How does a binder grip a surface where greasy methionine and leucine side chains lie among charged groups, beside strands whose backbone can hydrogen-bond just as well to water? That was the problem posed to a 124-residue nanobody by a bacterial ferrous iron transporter FeoA-like domain-containing protein. Every structure and binding effect here came from prediction, not measurement.

The target sequence: MQMTMDELTVGQKGAVKAINAPKQLKRRLMDMGFTKGVGVEVVKMAPMGDPMEVSLRGYHLCLRKAEARAIELR

The starting nanobody: EVQVVESGGGLVQPGGSLRLSCAASGFTFGNVSIPMAWYRQAPGNQHERVAIIDTGQSTTYRDSVKGRFTISRDNAKNTGYLQMNSLKSEDTAVYYCATAEFEKRTNWLLNSYWGQGTQVTVSS

In silico complex, binder last:
Amino acid sequence: MQMTMDELTVGQKGAVKAINAPKQLKRRLMDMGFTKGVGVEVVKMAPMGDPMEVSLRGYHLCLRKAEARAIELR
Amino acid sequence: EVQVVESGGGLVQPGGSLRLSCAASGFTFGNVSIPMAWYRQAPGNQHERVAIIDTGQSTTYRDSVKGRFTISRDNAKNTGYLQMNSLKSEDTAVYYCATAEFEKRTNWLLNSYWGQGTQVTVSS
Repeated sequence: MQMTMDELTVGQKGAVKAINAPKQLKRRLMDMGFTKGVGVEVVKMAPMGDPMEVSLRGYHLCLRKAEARAIELR
Repeated sequence: EVQVVESGGGLVQPGGSLRLSCAASGFTFGNVSIPMAWYRQAPGNQHERVAIIDTGQSTTYRDSVKGRFTISRDNAKNTGYLQMNSLKSEDTAVYYCATAEFEKRTNWLLNSYWGQGTQVTVSS
């Protein structure tokens, strides 16, 4: 059982363990910077709870909760 | 040492109800155990998240259980619950409680934990 990024709330941080997704989505997430060992933080949540704004590698990006569910944390 | 213990599983008829409990303890002083989530796994299938609740009481449910299942937690007891109503045969699975430990000062994820599971069987 693995905690995933969509389970974090604002201010919580974790390190990427793996991406559990079909090949195309996995490649896209890795290209966005979600690689093993990268520190990630949830910065902001939209009022409706989706999407979430996250920080990694010194930059911010928006991530749908369905995409965040593919990102396993350690 | 951290312990996560599920209880409340059993055999019920379709349309019946069960209440699962999850007790978590043994975290390092000053750290917190959040979020709390329920997963399930039927034989031959991958495990799937059923529901999750954070300390702010925000909840998220798998579509197939919305309106039938209710997750809750008692932060003072560090105990979570899953009320399962209108149970269907497809809800038959081993149910696992999962939680995570975050460092209080930094909010870094330290570890995640899960229990041994409790069997829920829905059969006429």

Numbering ran sequentially along each chain, with no antibody scheme. Each candidate was built from, and compared with, the best design so far, which I'll call the reference.

We begin with Ala37Met/Thr60Val. Ala37 in CDR1 had grazed target Glu7, and Thr60 in CDR2 had grazed target Lys65. The pair left the nanobody a stronger predicted binder and became the reference. Neither new side chain held a steady contact. In the binder's framework, Tyr39 shifted its packing from target Met1 to Glu7, and Arg49 traded its salt bridges for a hydrogen bond to the Glu7 backbone, so the benefit may have been indirect.

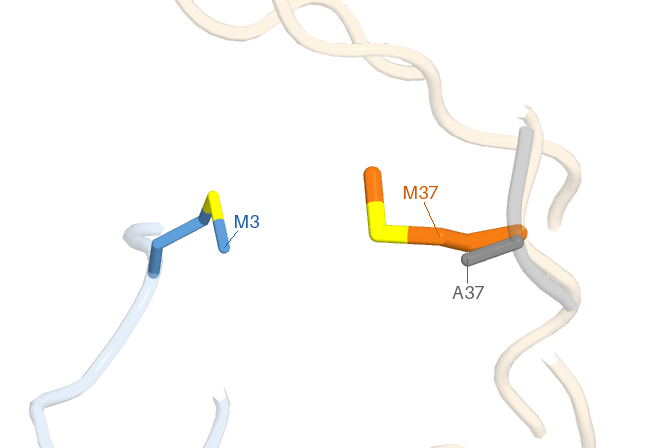
Ala37Met near target Met3, with the old binder laid onto the new pose, the old side chain gray, the new orange and the target blue. The close-ups each come from a single predicted structure, whose polar contacts are dashed; the discussion ignores those that don't recur across predictions.

Pro35Tyr/Arg105Glu changed a CDR1 and a CDR3 residue, neither in steady contact with the target. The short version: likely better binding, and both replacements were kept. Tyr35 hydrogen-bonded to target Gln12 and binder Tyr39 regained target Met1, while Glu105 found no lasting partner. The new bond plausibly helped, though neither replacement was tested alone.

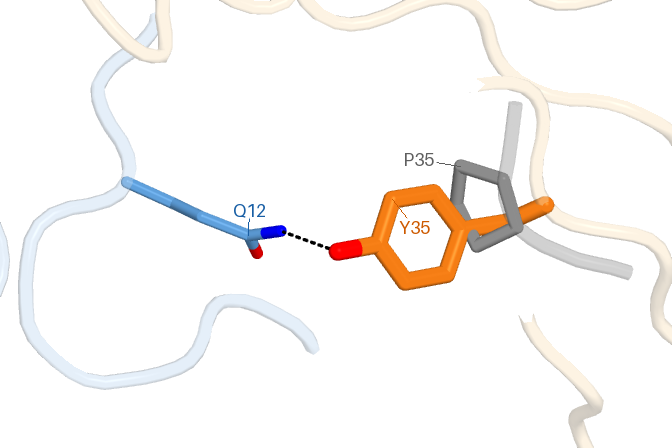
Pro35Tyr beside target Gln12.

Next came Asn107Gln/Trp108Asp in CDR3. Asn107 had rested on target Gly11 and paired backbones with Lys13, while Trp108 had covered target Lys13, Gly14, Ala15 and Gly39. The change sharply decreased predicted affinity. No reliable pose emerged, but a small, charged aspartate would seem a poor cover for that patch.

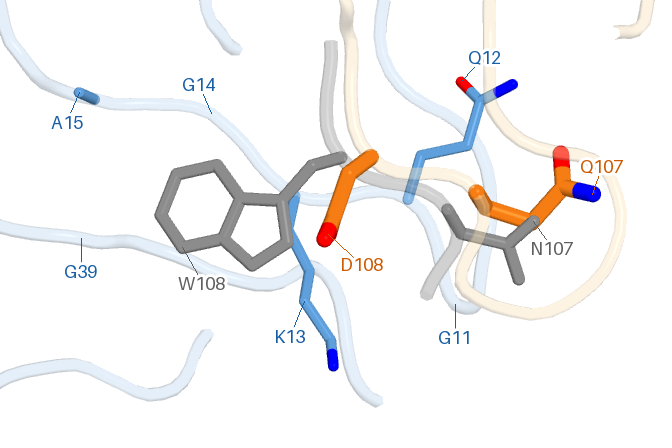
Asn107Gln/Trp108Asp laid onto the earlier pose, with target Gly11 through Ala15 and Gly39.

Met37Ala/Ala100Leu reverted the noncontacting Met37 and enlarged CDR3's Ala100, which had only brushed target Met3. The modelled complex bound more tightly than the reference and took its place. Leu100 settled against Met3, Ala37 made no steady contact, and framework Gln46 and His47 gained hydrogen bonds to target Arg69. Leucine's longer nonpolar reach was a reasonable explanation, although the reversion may have contributed.

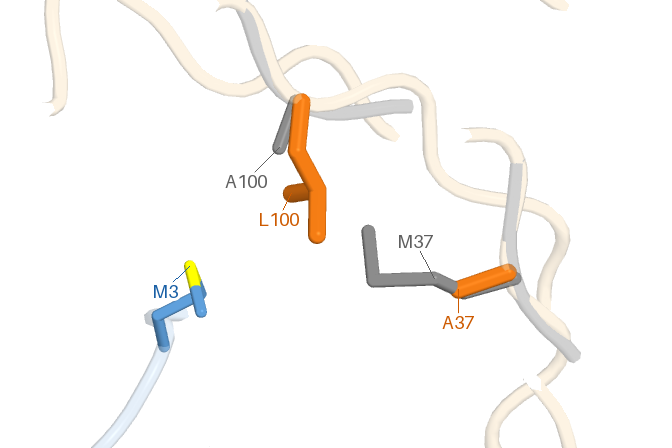
Met37Ala/Ala100Leu with target Met3.

Thr59Ala/Leu100Ala trimmed a CDR2 threonine with no steady contact, along with that leucine on target Met3. Think of it as a large predicted downgrade. Ala100 still reached Met3, but binder Gln46 lost its packing on target Arg69, and binder His47 its bond to the backbone of target Gln2. This again suggested that bulk at position 100 helped seat the nanobody.

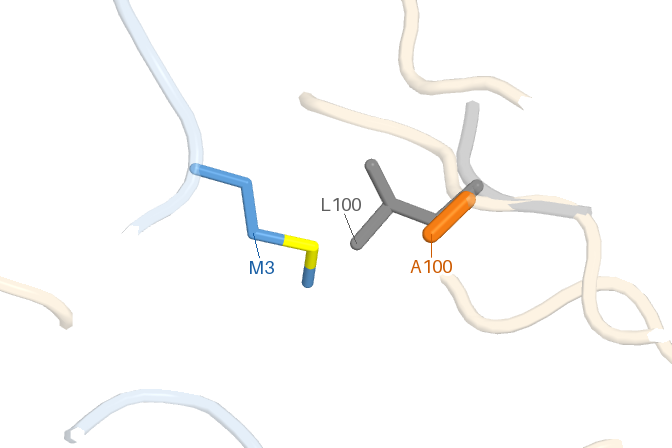
Leu100Ala beside target Met3.

Thr106Pro/Leu109Lys altered two CDR3 residues that had hydrogen-bonded through their backbones to target Lys13; Leu109 had also nestled against target Met3 and Leu73. It left a far weaker predicted binder, with no trustworthy pose. Lysine probably brought charge into a greasy spot, and proline may have distorted the loop.

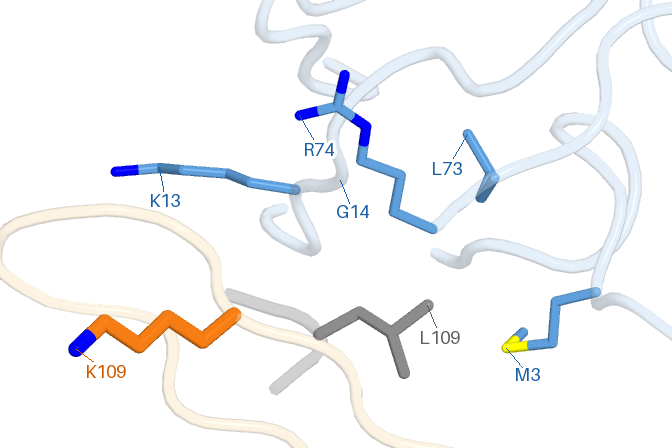
Leu109Lys laid onto the earlier pose, with target Met3, Lys13, Leu73 and Arg74.

Tyr35Arg/Trp108Val replaced a tyrosine that by now only skimmed target Gln12, and the tryptophan spanning target Lys13 to Ala15 and Gly39. In short: likely much worse binding. The complex could not be placed with confidence, though valine presumably lacked the breadth of the indole ring.

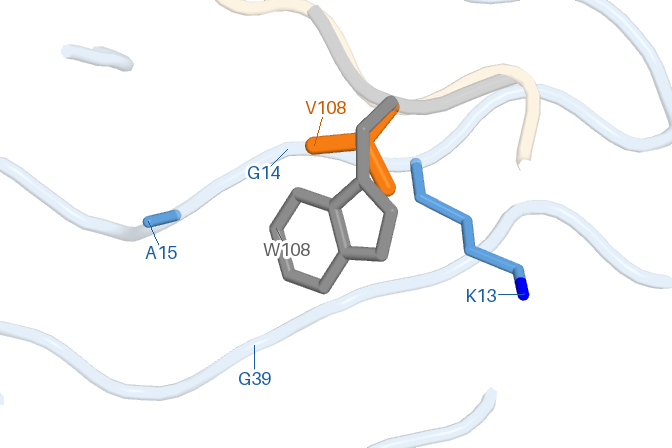
Trp108Val with target Lys13, Gly14, Ala15 and Gly39.

Now consider Phe102His/Leu109His. In CDR3, Phe102 had lain against target Met3, Leu8 and Gln12, and Leu109 against target Met3 and Leu73. These replacements greatly lowered computed affinity. There was no dependable pose to inspect, but polar imidazoles were probably ill suited to the hydrophobic cluster around Met3.

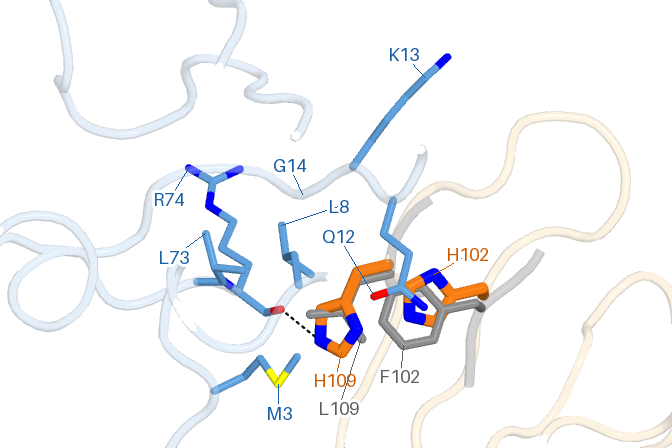
Phe102His/Leu109His with target Met3, Leu8, Gln12 and Leu73.

Phe102Trp/Asn107Pro enlarged the ring on target Met3 and Leu8 and replaced the asparagine paired with target Lys13. This complex was predicted to bind far less tightly than the reference, and its geometry was uncertain. Proline lacks the amide hydrogen that backbone pairing can require, and tryptophan may have been too large.

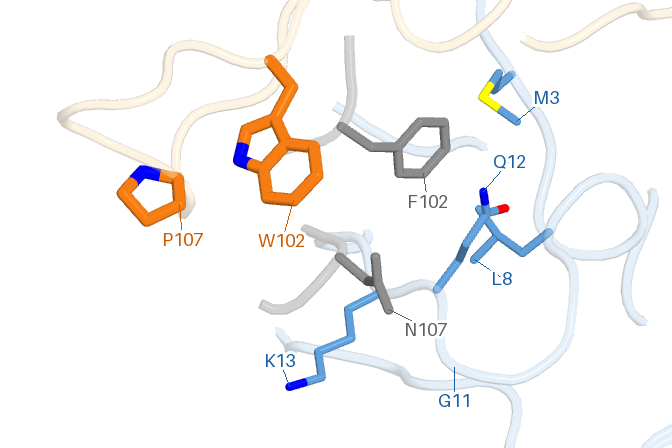
Phe102Trp/Asn107Pro laid onto the earlier pose, with target Met3, Leu8 and Gly11 through Lys13.

Asn107Gly/Trp108Val shrank both that backbone partner of target Lys13 and the tryptophan covering the adjacent patch. Call it an expected downgrade to binding. Gly107 kept the backbone bond, but Val108 reached only Lys13, leaving target Gly14, Ala15 and Gly39 behind. The lost coverage was the likeliest cost.

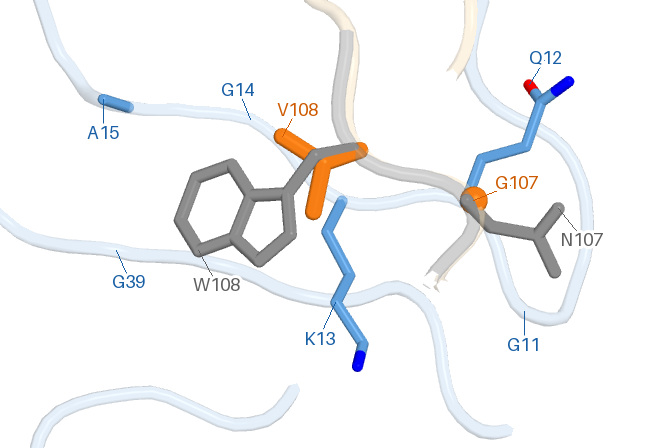
Asn107Gly/Trp108Val with target Gly11 through Ala15 and Gly39.

Tyr35Phe/Trp108Tyr exchanged one aromatic for another, both at the light touch on target Gln12 and over the target's glycine-rich patch. It left the nanobody a weaker predicted binder. Phe35 still grazed Gln12, while Tyr108 held target Lys13 and Gly14 but missed Ala15 and Gly39, and binder Thr106 lost its bond to Lys13. Aromatic character alone apparently wasn't enough.

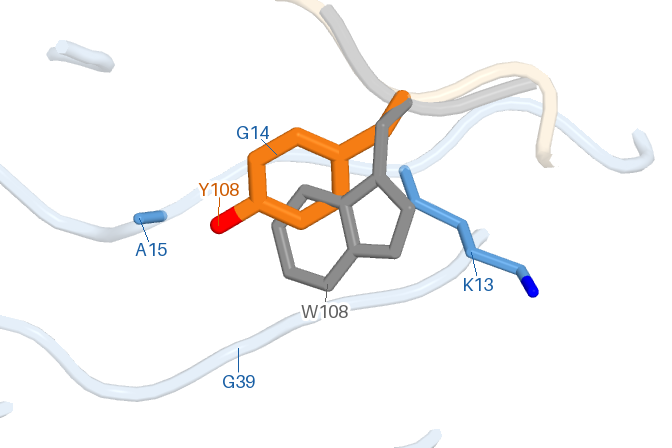
Trp108Tyr with target Lys13, Gly14, Ala15 and Gly39.

Leu100Pro/Trp108Glu changed the leucine on target Met3 and the tryptophan on that same patch. The short version: likely far worse binding. Pro100 still met Met3, but Glu108 scarcely reached target Lys13, and the bond from binder Thr106 disappeared. A negative charge near the lysine seemed no substitute for broad packing.

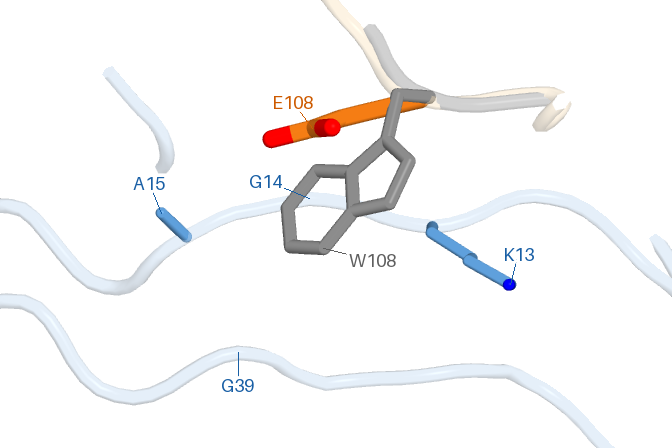
Trp108Glu with target Lys13, Gly14, Ala15 and Gly39.

Leu100His/Phe102Pro replaced two side chains that had shared target Met3. The change cut predicted affinity steeply and yielded no convincing pose. It probably stripped nonpolar cover from the methionine, and proline may also have bent CDR3.

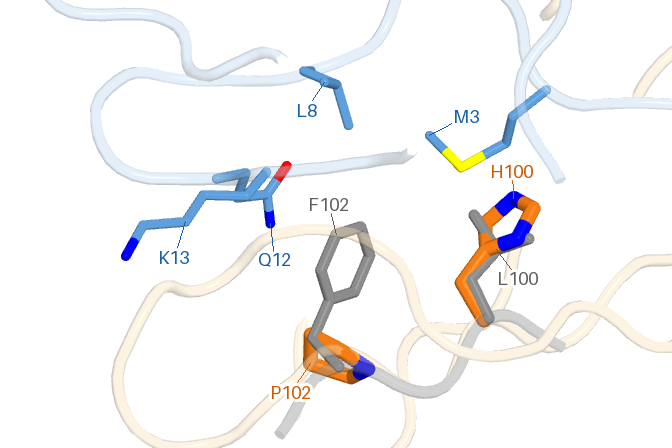
Leu100His/Phe102Pro laid onto the earlier pose, with target Met3, Leu8, Gln12 and Lys13.

In Phe102Gln/Asn107Ser, the outgoing phenylalanine had touched target Met3, Leu8 and Gln12, and the asparagine the backbone of target Lys13. The modelled complex bound much less tightly than the reference, with no settled arrangement. Since even glycine at 107 had preserved the backbone bond, the missing phenyl ring was the stronger suspect.

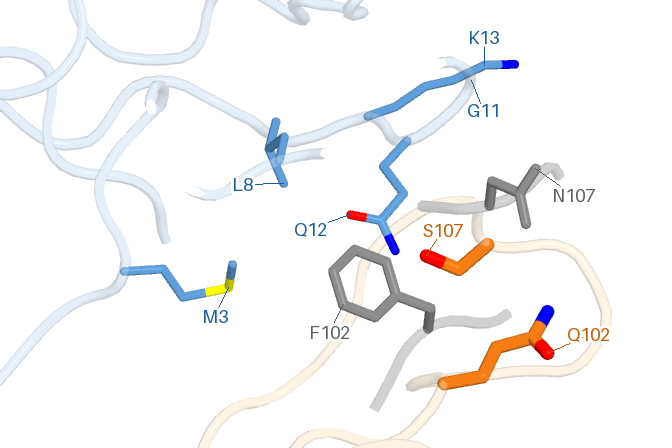
Phe102Gln/Asn107Ser laid onto the earlier pose, with target Met3, Leu8 and Gly11 through Lys13.

Thr106Asp/Trp108Arg put charges in place of the threonine bonded to target Lys13 and the tryptophan stretching from there to target Gly39. Think of this as a predicted downgrade. Asp106 only brushed target Gly11 and Lys13, Arg108 leaned on Lys13 alone, and binder Asn107 gained contact with target Gln12. Arginine's long chain perhaps replaced only part of the ring's packing.

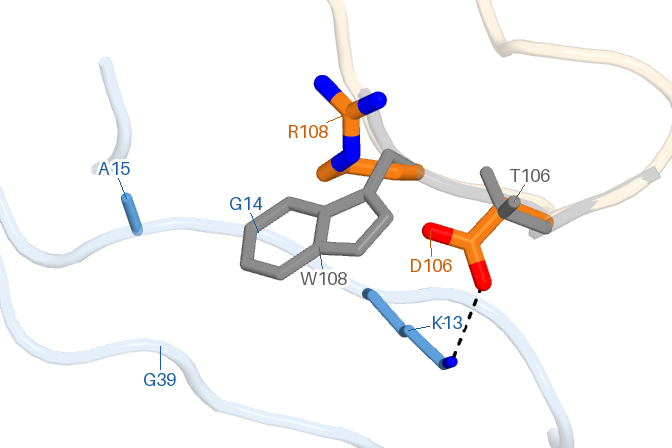
Thr106Asp/Trp108Arg with target Lys13, Gly14, Ala15 and Gly39.

Thr106Ala/Leu109Ile shortened that same threonine and swapped the leucine on target Met3 and Leu73 for its isomer. It left a much weaker predicted binder. With no reliable pose, contacts could not explain why. Isoleucine's branch near the backbone may have fitted poorly, or threonine may have supported the loop's shape.

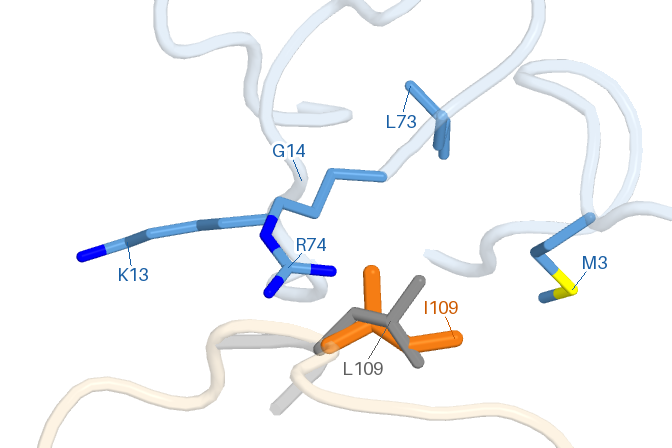
Leu109Ile with target Met3, Lys13, Leu73 and Arg74.

Leu100Gly/Leu109Tyr changed both leucines that had pressed on target Met3. In brief: likely far worse binding. The pose was again uncertain, but glycine offered no side chain for packing, and tyrosine may have crowded the space beside target Leu73.

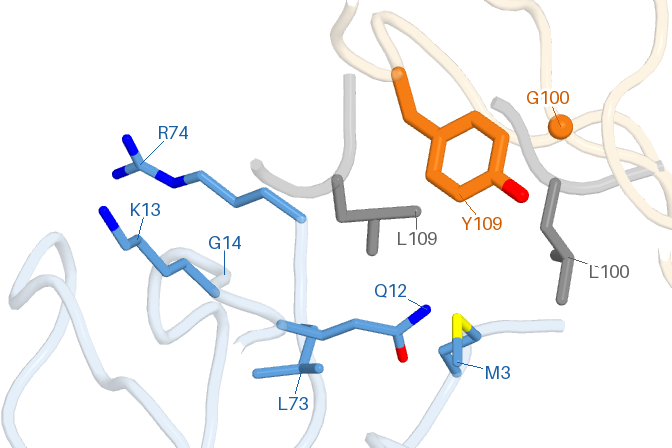
Leu100Gly/Leu109Tyr laid onto the earlier pose, with target Met3, Lys13, Leu73 and Arg74.

The best design overall was therefore the fourth candidate. It carried Pro35Tyr/Thr60Val/Ala100Leu/Arg105Glu, had a confidently modelled interface, and was predicted to bind far better than the start.

Its sequence: EVQVVESGGGLVQPGGSLRLSCAASGFTFGNVSIYMAWYRQAPGNQHERVAIIDTGQSTVYRDSVKGRFTISRDNAKNTGYLQMNSLKSEDTAVYYCATLEFEKETNWLLNSYWGQGTQVTVSS

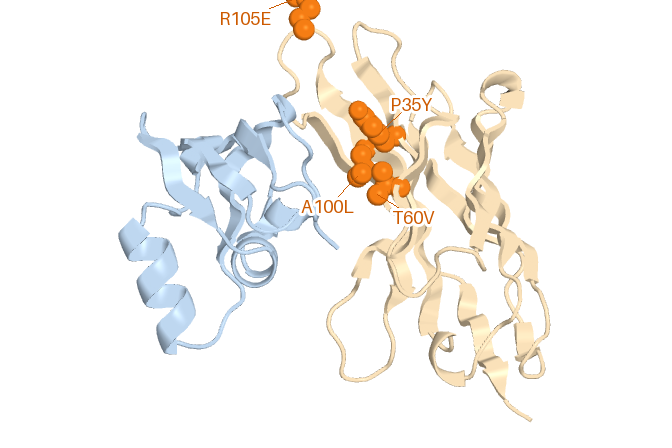
The whole final complex, target pale blue and binder pale orange, with side chains that differ from the start as orange spheres.

So what did this target want? The predictions favored a nonpolar cluster of binder Leu100, Phe102 and Leu109 around target Met3, extending to target Leu8 and Leu73. They favored a broad tryptophan at binder position 108, lying where the target's glycines and alanine left room for a flat ring, and backbone hydrogen bonds from binder positions 106, 107 and 109 to target Lys13. The framework completed the grip, with Tyr39, His47, Tyr96 and Trp114 around target Met1, and polar links to target Glu7 and Arg69.

Because replacements came in pairs, individual blame remained an inference. Still, the predictions argued against smaller or charged residues at 108, polar residues or ill-fitting shapes at 100, 102 and 109, and proline along the contacting stretch of CDR3.